Scientist: The target is a phage tail protein from Desulfovibrionaceae: MKRYFSPETKSFYIEGVGSIPADAVPVTLEQHIEMQSAKENGKIIQSDENGKPVAVEPPPEPEPEPPTYEELRQTAILEKWPMAAQLEALTEAAEDPARPEKMNQLLADVQEVKAKYPKPEGE

The starting nanobody is: EVQLQASGGGLVQPGGSLRLSCAASGITIDYYIMSWYRQAPGKQREVVATIPPGGPTYYQDSVEGRFTISRDMAKNTVYLQMNSLKPEDTAVYFCNAFRVIDGIQAYWGQGTQVTVSS

Folding the sequences together gives this model.
């Protein structure tokens, strides 16, 4: 069966199996298999200058930025107060009569975290 | 000013469905732990469902599988889809917004009455 590669979609098509894009160019079964194997091994399929498929290494992921003061605060709070613990504190404080002790401790811990990771000057 | 407007309550027969809405203004719900609470006559207010930023959702055992909390960030609105309603679901339902990181303030909406009766 005849096979095609679309440079625009970066995908392969088989004659008689669905519609074939107008920009698609013929490729061999061997090329199709080779590209599929490369995809399975973590490469990405691009189009070369002639519209033919090529397998390339994915671009390197950018190095992560250092965490912001906001992210450091969030991580520190979540370490001691996972979401479930925060919800428990909120729920207990909303009772009648209120049981505010966990909420009070959570808020005190938040102030300590804010002091440890202050907002930068000039922002 | 922060406002949470809860709506969608009403009278429904057992087995029926309702969808509650909580439209928020003055905050962006994406950054808040959004919750639904309910209070039946003579009972304490209790959490029903919660959707934190980034998930996962949490449900009280008695409603899990029947209720679904969701948010629509384009409308800045939180929903509670309530299916297979039972008489014990009869209560005033309240929405709540809470964010511990930058603020200590919890915001409460006005209640909306849900009544499940034959």
């Amino acid at each position: 069966m005849k096979r095609y590669f679309s440079p625009e979609t970066k995908s392969f098509y088989i004659e008689g199996v669905g519609s074939i894009p107008a920009d698609a160019v013929p490729v061999t079964l061997e090329q199709h298999i080779e590209m599929q194997s490369a995809k399975e091994n973590g490469k990405i399929i691009q189009s070369d200058e002639n519209g033919k498929p090529v397998a390339v290494e994915p671009p390197p992921e950018p190095e992560p930025e250092p965490p912001t003061y906001e992210e450091l605060r969030q991580t520190a709070i979540l370490e001691k107060w996972p979401m479930a613990a925060q919800l428990e504190a909120l729920t207990e404080a909303a009772e009648d009569p209120a049981r505010p002790e966990k909420m009070n401790q959570l808020l005190a811990d938040v102030q300590e975290v804010k002091a440890k990771y202050p907002k930068p000057e000039g922002e | 000013e922060v406002q949470l407007q809860a709506s969608g309550g009403g009278l429904v027969q057992p087995g029926g469905s309702l969808r509650l809405s909580c439209a928020a203004s003055g905050i962006t719900i994406d950054y808040y732990i959004m919750s639904w609470y309910r209070q039946a006559p003579g009972k304490q207010r209790e959490v029903v469902a919660t959707i934190p930023p980034g998930g996962p959702t949490y449900y009280q055992d008695s409603v899990e599988g029947r209720f679904t909390i969701s948010r629509d960030m384009a409308k800045n609105t939180v929903y509670l889809q309530m299916n297979s309603l039972k008489p014990e679901d009869t209560a005033v339902y309240f929405c709540n917004a809470f964010r511990v990181i930058d603020g200590i303030q919890a915001y409460w909406g006005q209640g909306t009455q849900v009544t499940v009766s034959s």

Colleague: The structures are modeled, so every effect on binding is a prediction, not a measurement.

Scientist: Numbering sequentially along each chain, what do F98L and A106D do in the binder's CDR3?

Colleague: Together they give a predicted loss. Neither this variant nor the starting design can be placed reliably on the target, so contacts offer no explanation. The starting sequence stays.

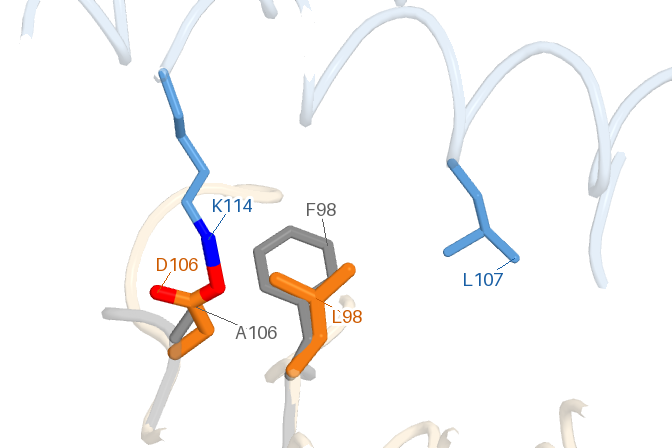
Binder mutations F98L and A106D near target L107 and K114, with the old binder overlaid on the new pose, old side chains gray, new ones orange and target residues blue. Only one of the repeated predictions is pictured each time, with dashes for its possible hydrogen bonds; the text counts only contacts that most of the models share.

Scientist: What about A106Q alone?

Colleague: It is predicted to be neutral. With a longer, polar side chain here, the binding mode remains uncertain, and alanine is retained.

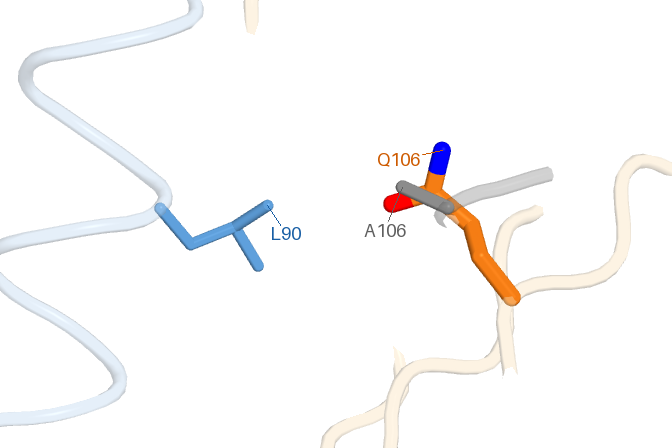
Binder mutation A106Q with target L90.

Scientist: And D30S in CDR1 together with F98W in CDR3?

Colleague: That is a predicted gain, and the variant becomes the best design so far. A credible pose emerges, with binder W98 against target L90, M103 and L106, while binder S30 makes no lasting contact. The broad indole ring plausibly suits this hydrophobic patch, although its effect cannot be separated from removing the charge at position 30.

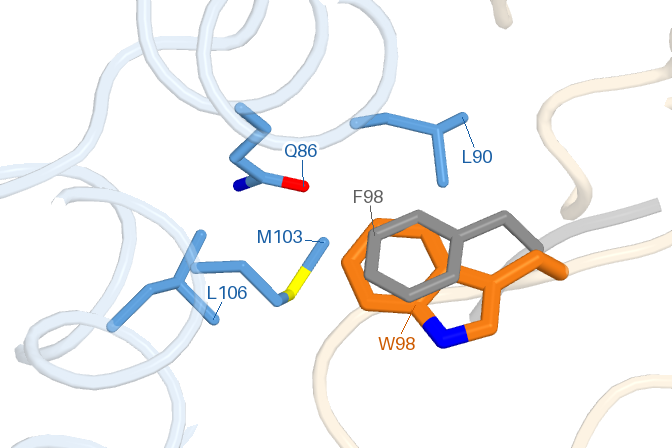
Binder mutation F98W among target Q86, L90, M103 and L106.

Scientist: On that background, how does Y58F in CDR2 fare?

Colleague: Affinity is expected to stay about the same. Either ring rests on target L87, suggesting that the hydroxyl adds little. Binder Q44 also loses contact with target D96, at no evident cost. Tyrosine stays.

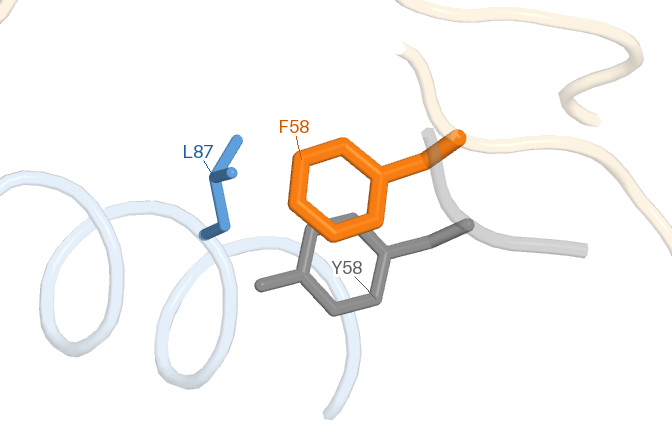
Binder mutation Y58F beside target L87.

Scientist: What happens with G103D in CDR3?

Colleague: It is predicted to be deleterious and is dropped. The glycine grazes target L107, whereas aspartate finds no stable partner and the pose moves. Binder Y37 gains a hydrogen bond to target T91, and binder Q44 trades target D96 for E95, but binder I33 and V100 lose target L87 and Q86, respectively. There may be little room for a side chain here, or the loop may need glycine's flexibility.

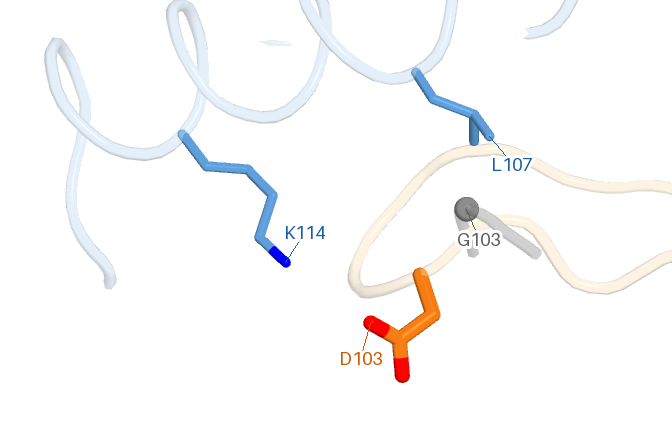
Binder mutation G103D with target L107 and K114.

Scientist: And the opposite charge, G103R?

Colleague: A large predicted loss, so glycine stays. The light contact with target L107 gives way to an uncertain binding mode. Since both charges do poorly, I suspect crowding or loop geometry matters more than the sign of the charge.

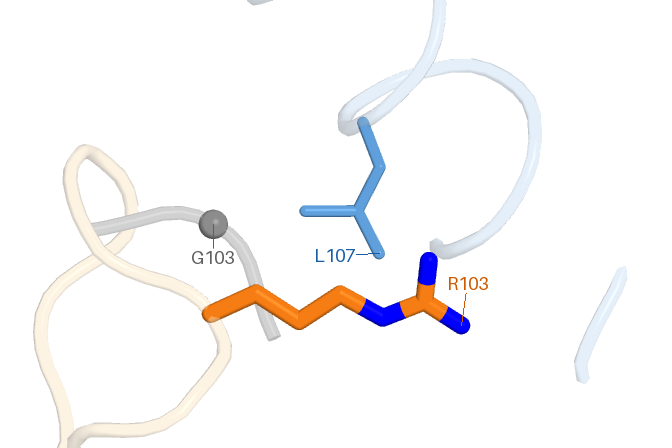
Binder mutation G103R near target L107.

Scientist: What does I33V do in CDR1?

Colleague: Little change is predicted, and it is not carried forward. Isoleucine touches target M83, L87 and L90, while the shorter valine reaches only M83. Binder I101 also loses target R73, but binder Y37 gains a hydrogen bond to target T91, and binder Q44 switches from target D96 to E95. These changes may offset one another.

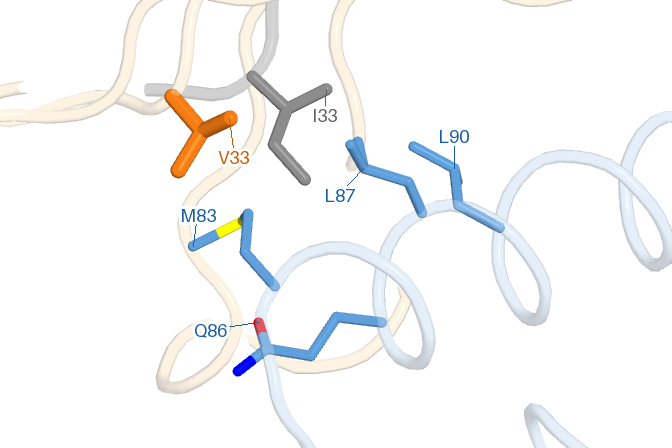
Binder mutation I33V with target M83, Q86, L87 and L90.

Scientist: What if Y58A removes that CDR2 ring altogether?

Colleague: The variant is predicted to be neutral, leaving the best design so far unchanged. Alanine gives up the contact with target L87, but binder T50 picks it up, which may be why the ring seems dispensable.

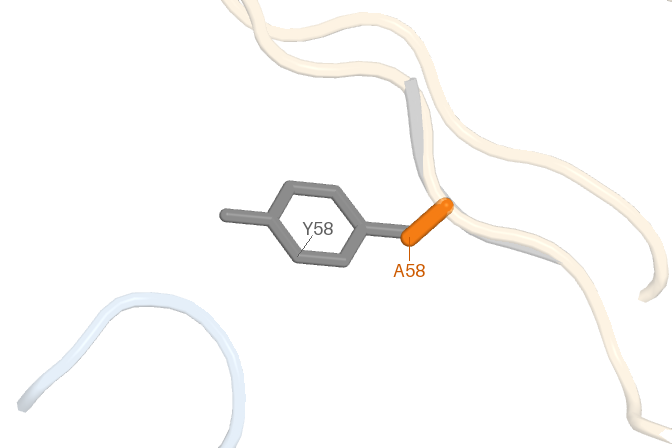
Binder mutation Y58A, with the old binder overlaid on the new pose.

Scientist: How about I101V in CDR3?

Colleague: It is expected to reduce affinity, so isoleucine stays. Binder I101 lies against target R73 and K114, with a backbone hydrogen bond to K114. Valine only brushes target V110 and K114, and neighboring binder V100 loses target I77. Binder T50 gains target L87, but that apparently cannot make up for a more loosely seated CDR3.

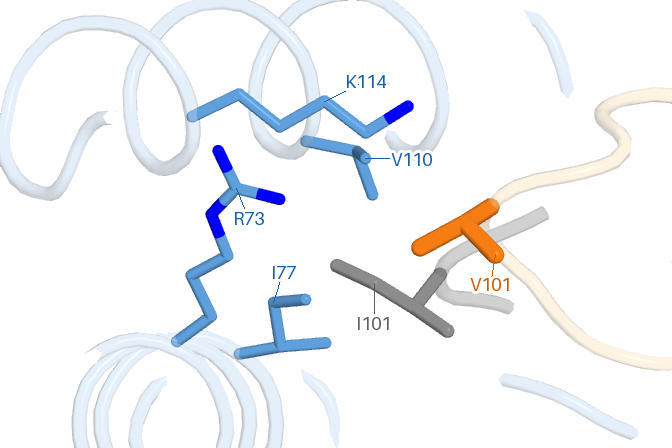
Binder mutation I101V among target R73, I77, V110 and K114.

Scientist: What comes of V100L with G103S, in the same loop?

Colleague: A predicted loss, and neither is kept. Binder V100 sits against target I77, Q86 and L106, and binder G103 skims target L107, but the variant has no dependable pose. Both mutations add bulk and might crowd the loop, though either could be responsible.

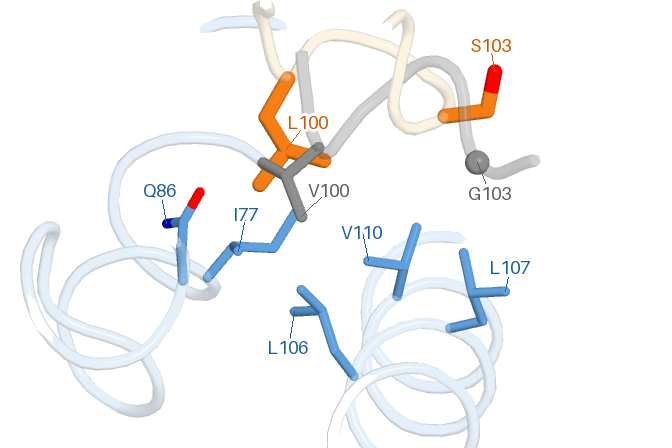
Binder mutations V100L and G103S with target I77, Q86, L106, L107 and V110.

Scientist: And S35P, at the end of CDR1?

Colleague: That is predicted to be deleterious and is set aside. Serine has no persistent target contact, while in the variant both proline and binder T50 meet target L87. The added contacts do not explain the loss. Proline removes a backbone hydrogen bond donor and might strain the nanobody's fold.

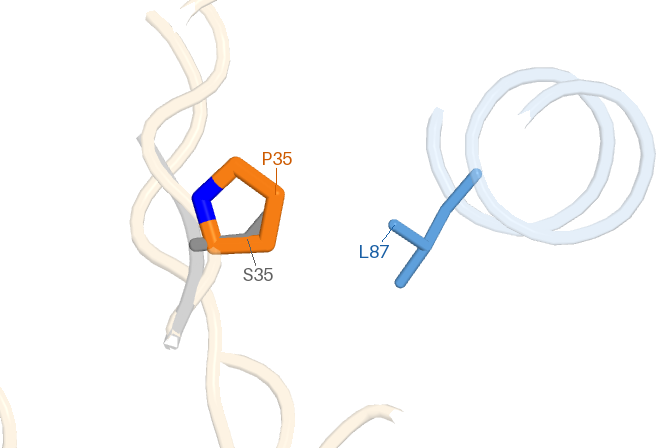
Binder mutation S35P near target L87, with the old binder overlaid on the new pose.

Scientist: What about P52G in CDR2 combined with I101V?

Colleague: The pair is expected to reduce affinity and is not adopted. Binder P52 normally touches target M83 and L87, and binder I101 engages target R73 and K114; with both replaced, the placement is uncertain. I101V is already unfavorable alone, so the glycine's share is unclear.

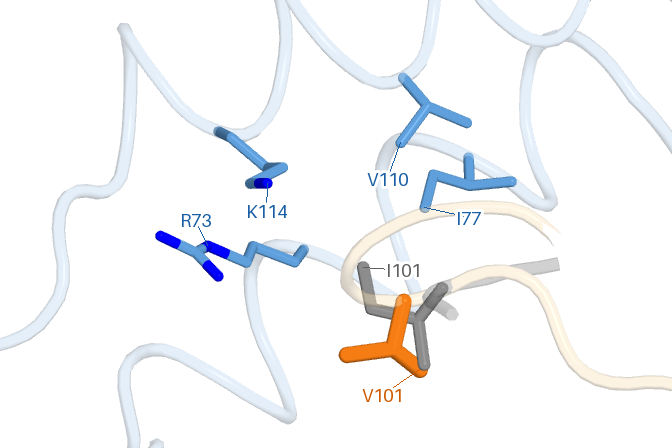
Binder mutation I101V with target R73, I77, V110 and K114.

Scientist: How do P53M in CDR2 and W98T in CDR3 fare?

Colleague: They bring a large predicted loss, and both are discarded. Beforehand, binder P53 rests on target M83 and binder W98 on target L90, M103 and L106. Afterward, no reliable pose remains. Small, polar threonine may serve that patch poorly, but losing the rigid proline could matter too.

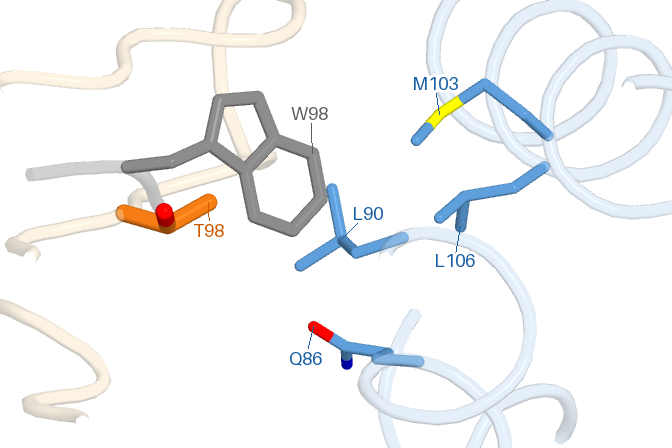
Binder mutation W98T with target Q86, L90, M103 and L106.

Scientist: And Y58E in CDR2 with V100T in CDR3?

Colleague: This pair is predicted to be beneficial and joins D30S and F98W in the best design so far. Glutamate lacks tyrosine's contact with target L87. Where valine presses against target I77, Q86 and L106, threonine only skims I77, Q86 and V110.

The binder also repositions: its Y37 hydrogen bonds to target T91 and its Q44 meets target E95, while its I33 loses target L87 and its I101 loses target K114. Similar framework contacts appear with G103D and I33V without a benefit, so the contacts do not clearly explain the gain, and neither mutation can take sole credit.

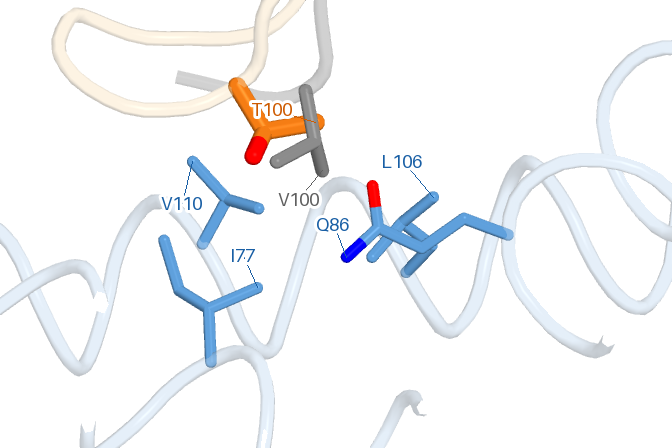
Binder mutation V100T among target I77, Q86, L106 and V110.

Scientist: From there, what does D102I do in CDR3?

Colleague: It is expected to reduce affinity sharply, so aspartate stays. Binder D102 forms a salt bridge with target R73, which isoleucine cannot do, and the variant has no convincing pose. That suggests the charge pair helps anchor the loop.

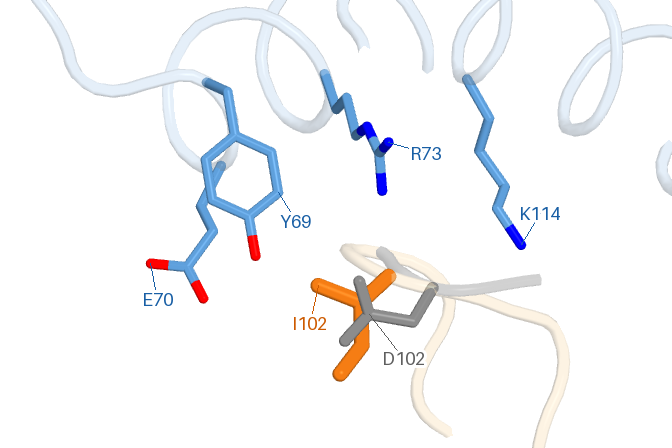
Binder mutation D102I with target Y69, E70, R73 and K114.

Scientist: What about T100F with D102E, also in CDR3?

Colleague: The predicted loss is large, and neither is retained. Threonine's light contacts with target I77, Q86 and V110 and aspartate's bridge to target R73 give way to an unresolved placement. The charge is preserved, so shape is a likelier cause: phenylalanine may be too bulky, glutamate too long, or both.

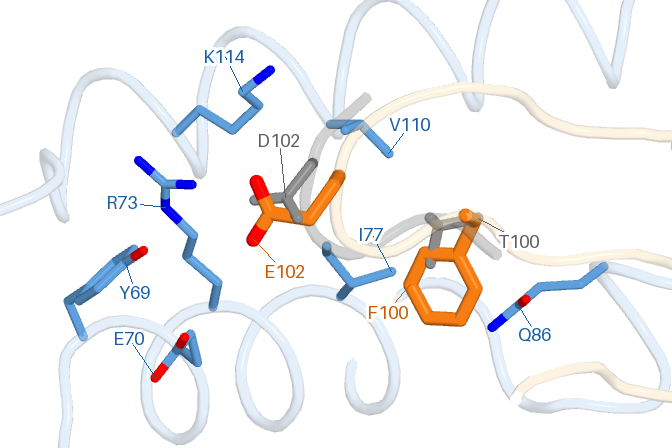
Binder mutations T100F and D102E with target residues including R73, I77, Q86, V110 and K114.

Scientist: And W98L, near the base of CDR3?

Colleague: A large predicted gain makes this the best design so far. Tryptophan hydrogen bonds to target Q86 and touches Q86, L90, M103 and L106; leucine keeps only the packing against Q86 and L90. However, binder T100 now hydrogen bonds to target Q86, binder I101 meets target I77, and binder D102 adds a salt bridge to target K114.

A smaller hydrophobic residue may let the whole loop settle closer. Leucine also appears in the unfavorable F98L and A106D pair, so its benefit probably depends on the surrounding sequence.

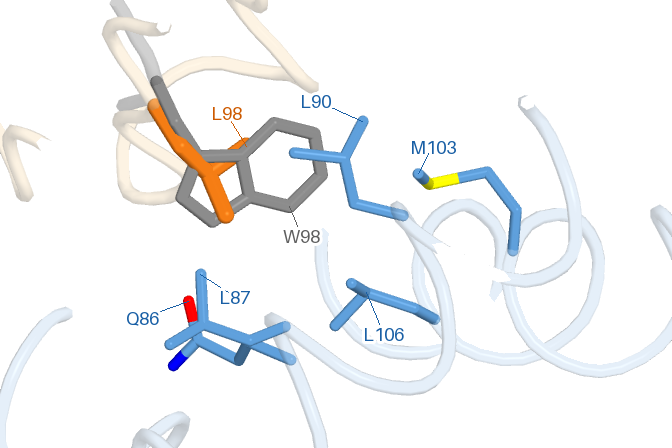
Binder mutation W98L among target Q86, L87, L90, M103 and L106.

Scientist: What does P52R do in CDR2?

Colleague: It is predicted to be deleterious, and proline stays. Arginine still touches target M83, and binder W108 gains target A94. But binder T50 and E58, which both contact target M83 in the best design so far, lose it. The long, charged side chain may disturb the packing around that methionine.

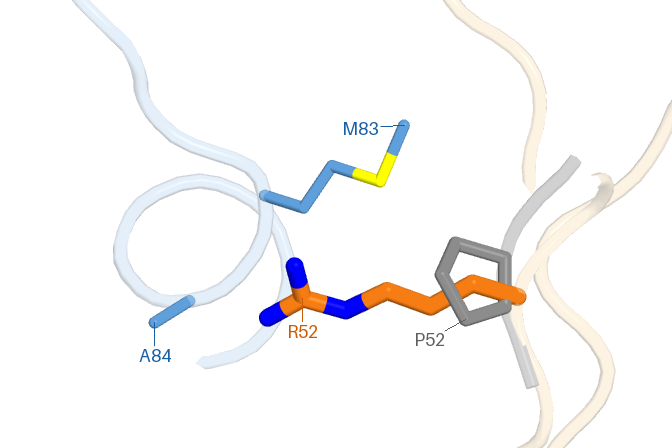
Binder mutation P52R beside target M83 and A84.

Scientist: Which design comes out best overall?

Colleague: The one carrying D30S, Y58E, F98L and V100T, with a confidently modeled interface and a large predicted gain over the start: EVQLQASGGGLVQPGGSLRLSCAASGITISYYIMSWYRQAPGKQREVVATIPPGGPTEYQDSVEGRFTISRDMAKNTVYLQMNSLKPEDTAVYFCNALRTIDGIQAYWGQGTQVTVSS

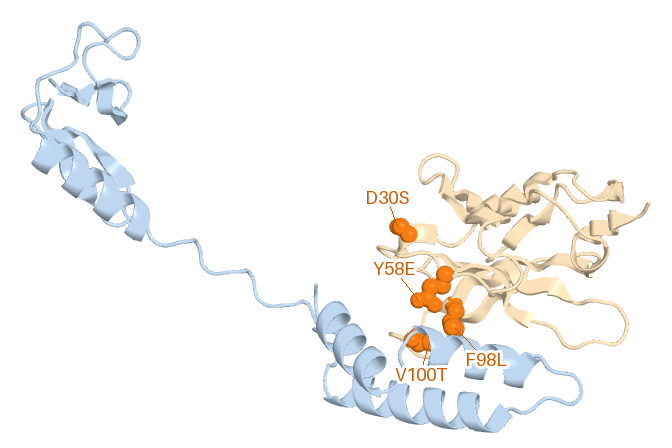
The final complex, with the target pale blue, the binder pale orange and side chains that differ from the start as orange spheres.

Scientist: So what does this target want from a binder?

Colleague: The predictions favor a CDR3 that combines moderately sized hydrophobic residues with matched charges along the target's helices. Binder L98 lies against target Q86 and L90, and binder I104 against target M103, L106 and L107. Binder I101 touches target E70, Q74 and I77 while its backbone hydrogen bonds to target R73. The binder's small, polar T100 hydrogen bonds to target Q86, its acidic D102 pairs with target R73 and K114, and its basic R99 with target E70.

Outside CDR3, binder I33, T50, P52 and E58 gather around target M83, with position 58 tolerating varied side chains. Framework Y37 hydrogen bonds to target T91, framework Q44 to the backbone of target D96, and framework W108 rests on target L90. The roles of these framework residues, and of binder R99 and I104, are inferred from contacts alone.

In the binder, the predictions favor keeping G103 and P52, and avoiding proline at 35, valine at 101 and isoleucine at 102. Extra bulk at 100 also looks unfavorable, though that evidence comes only from paired mutations. Above all, they favor side chains that let the whole loop fit, even when an individual residue touches less of the target.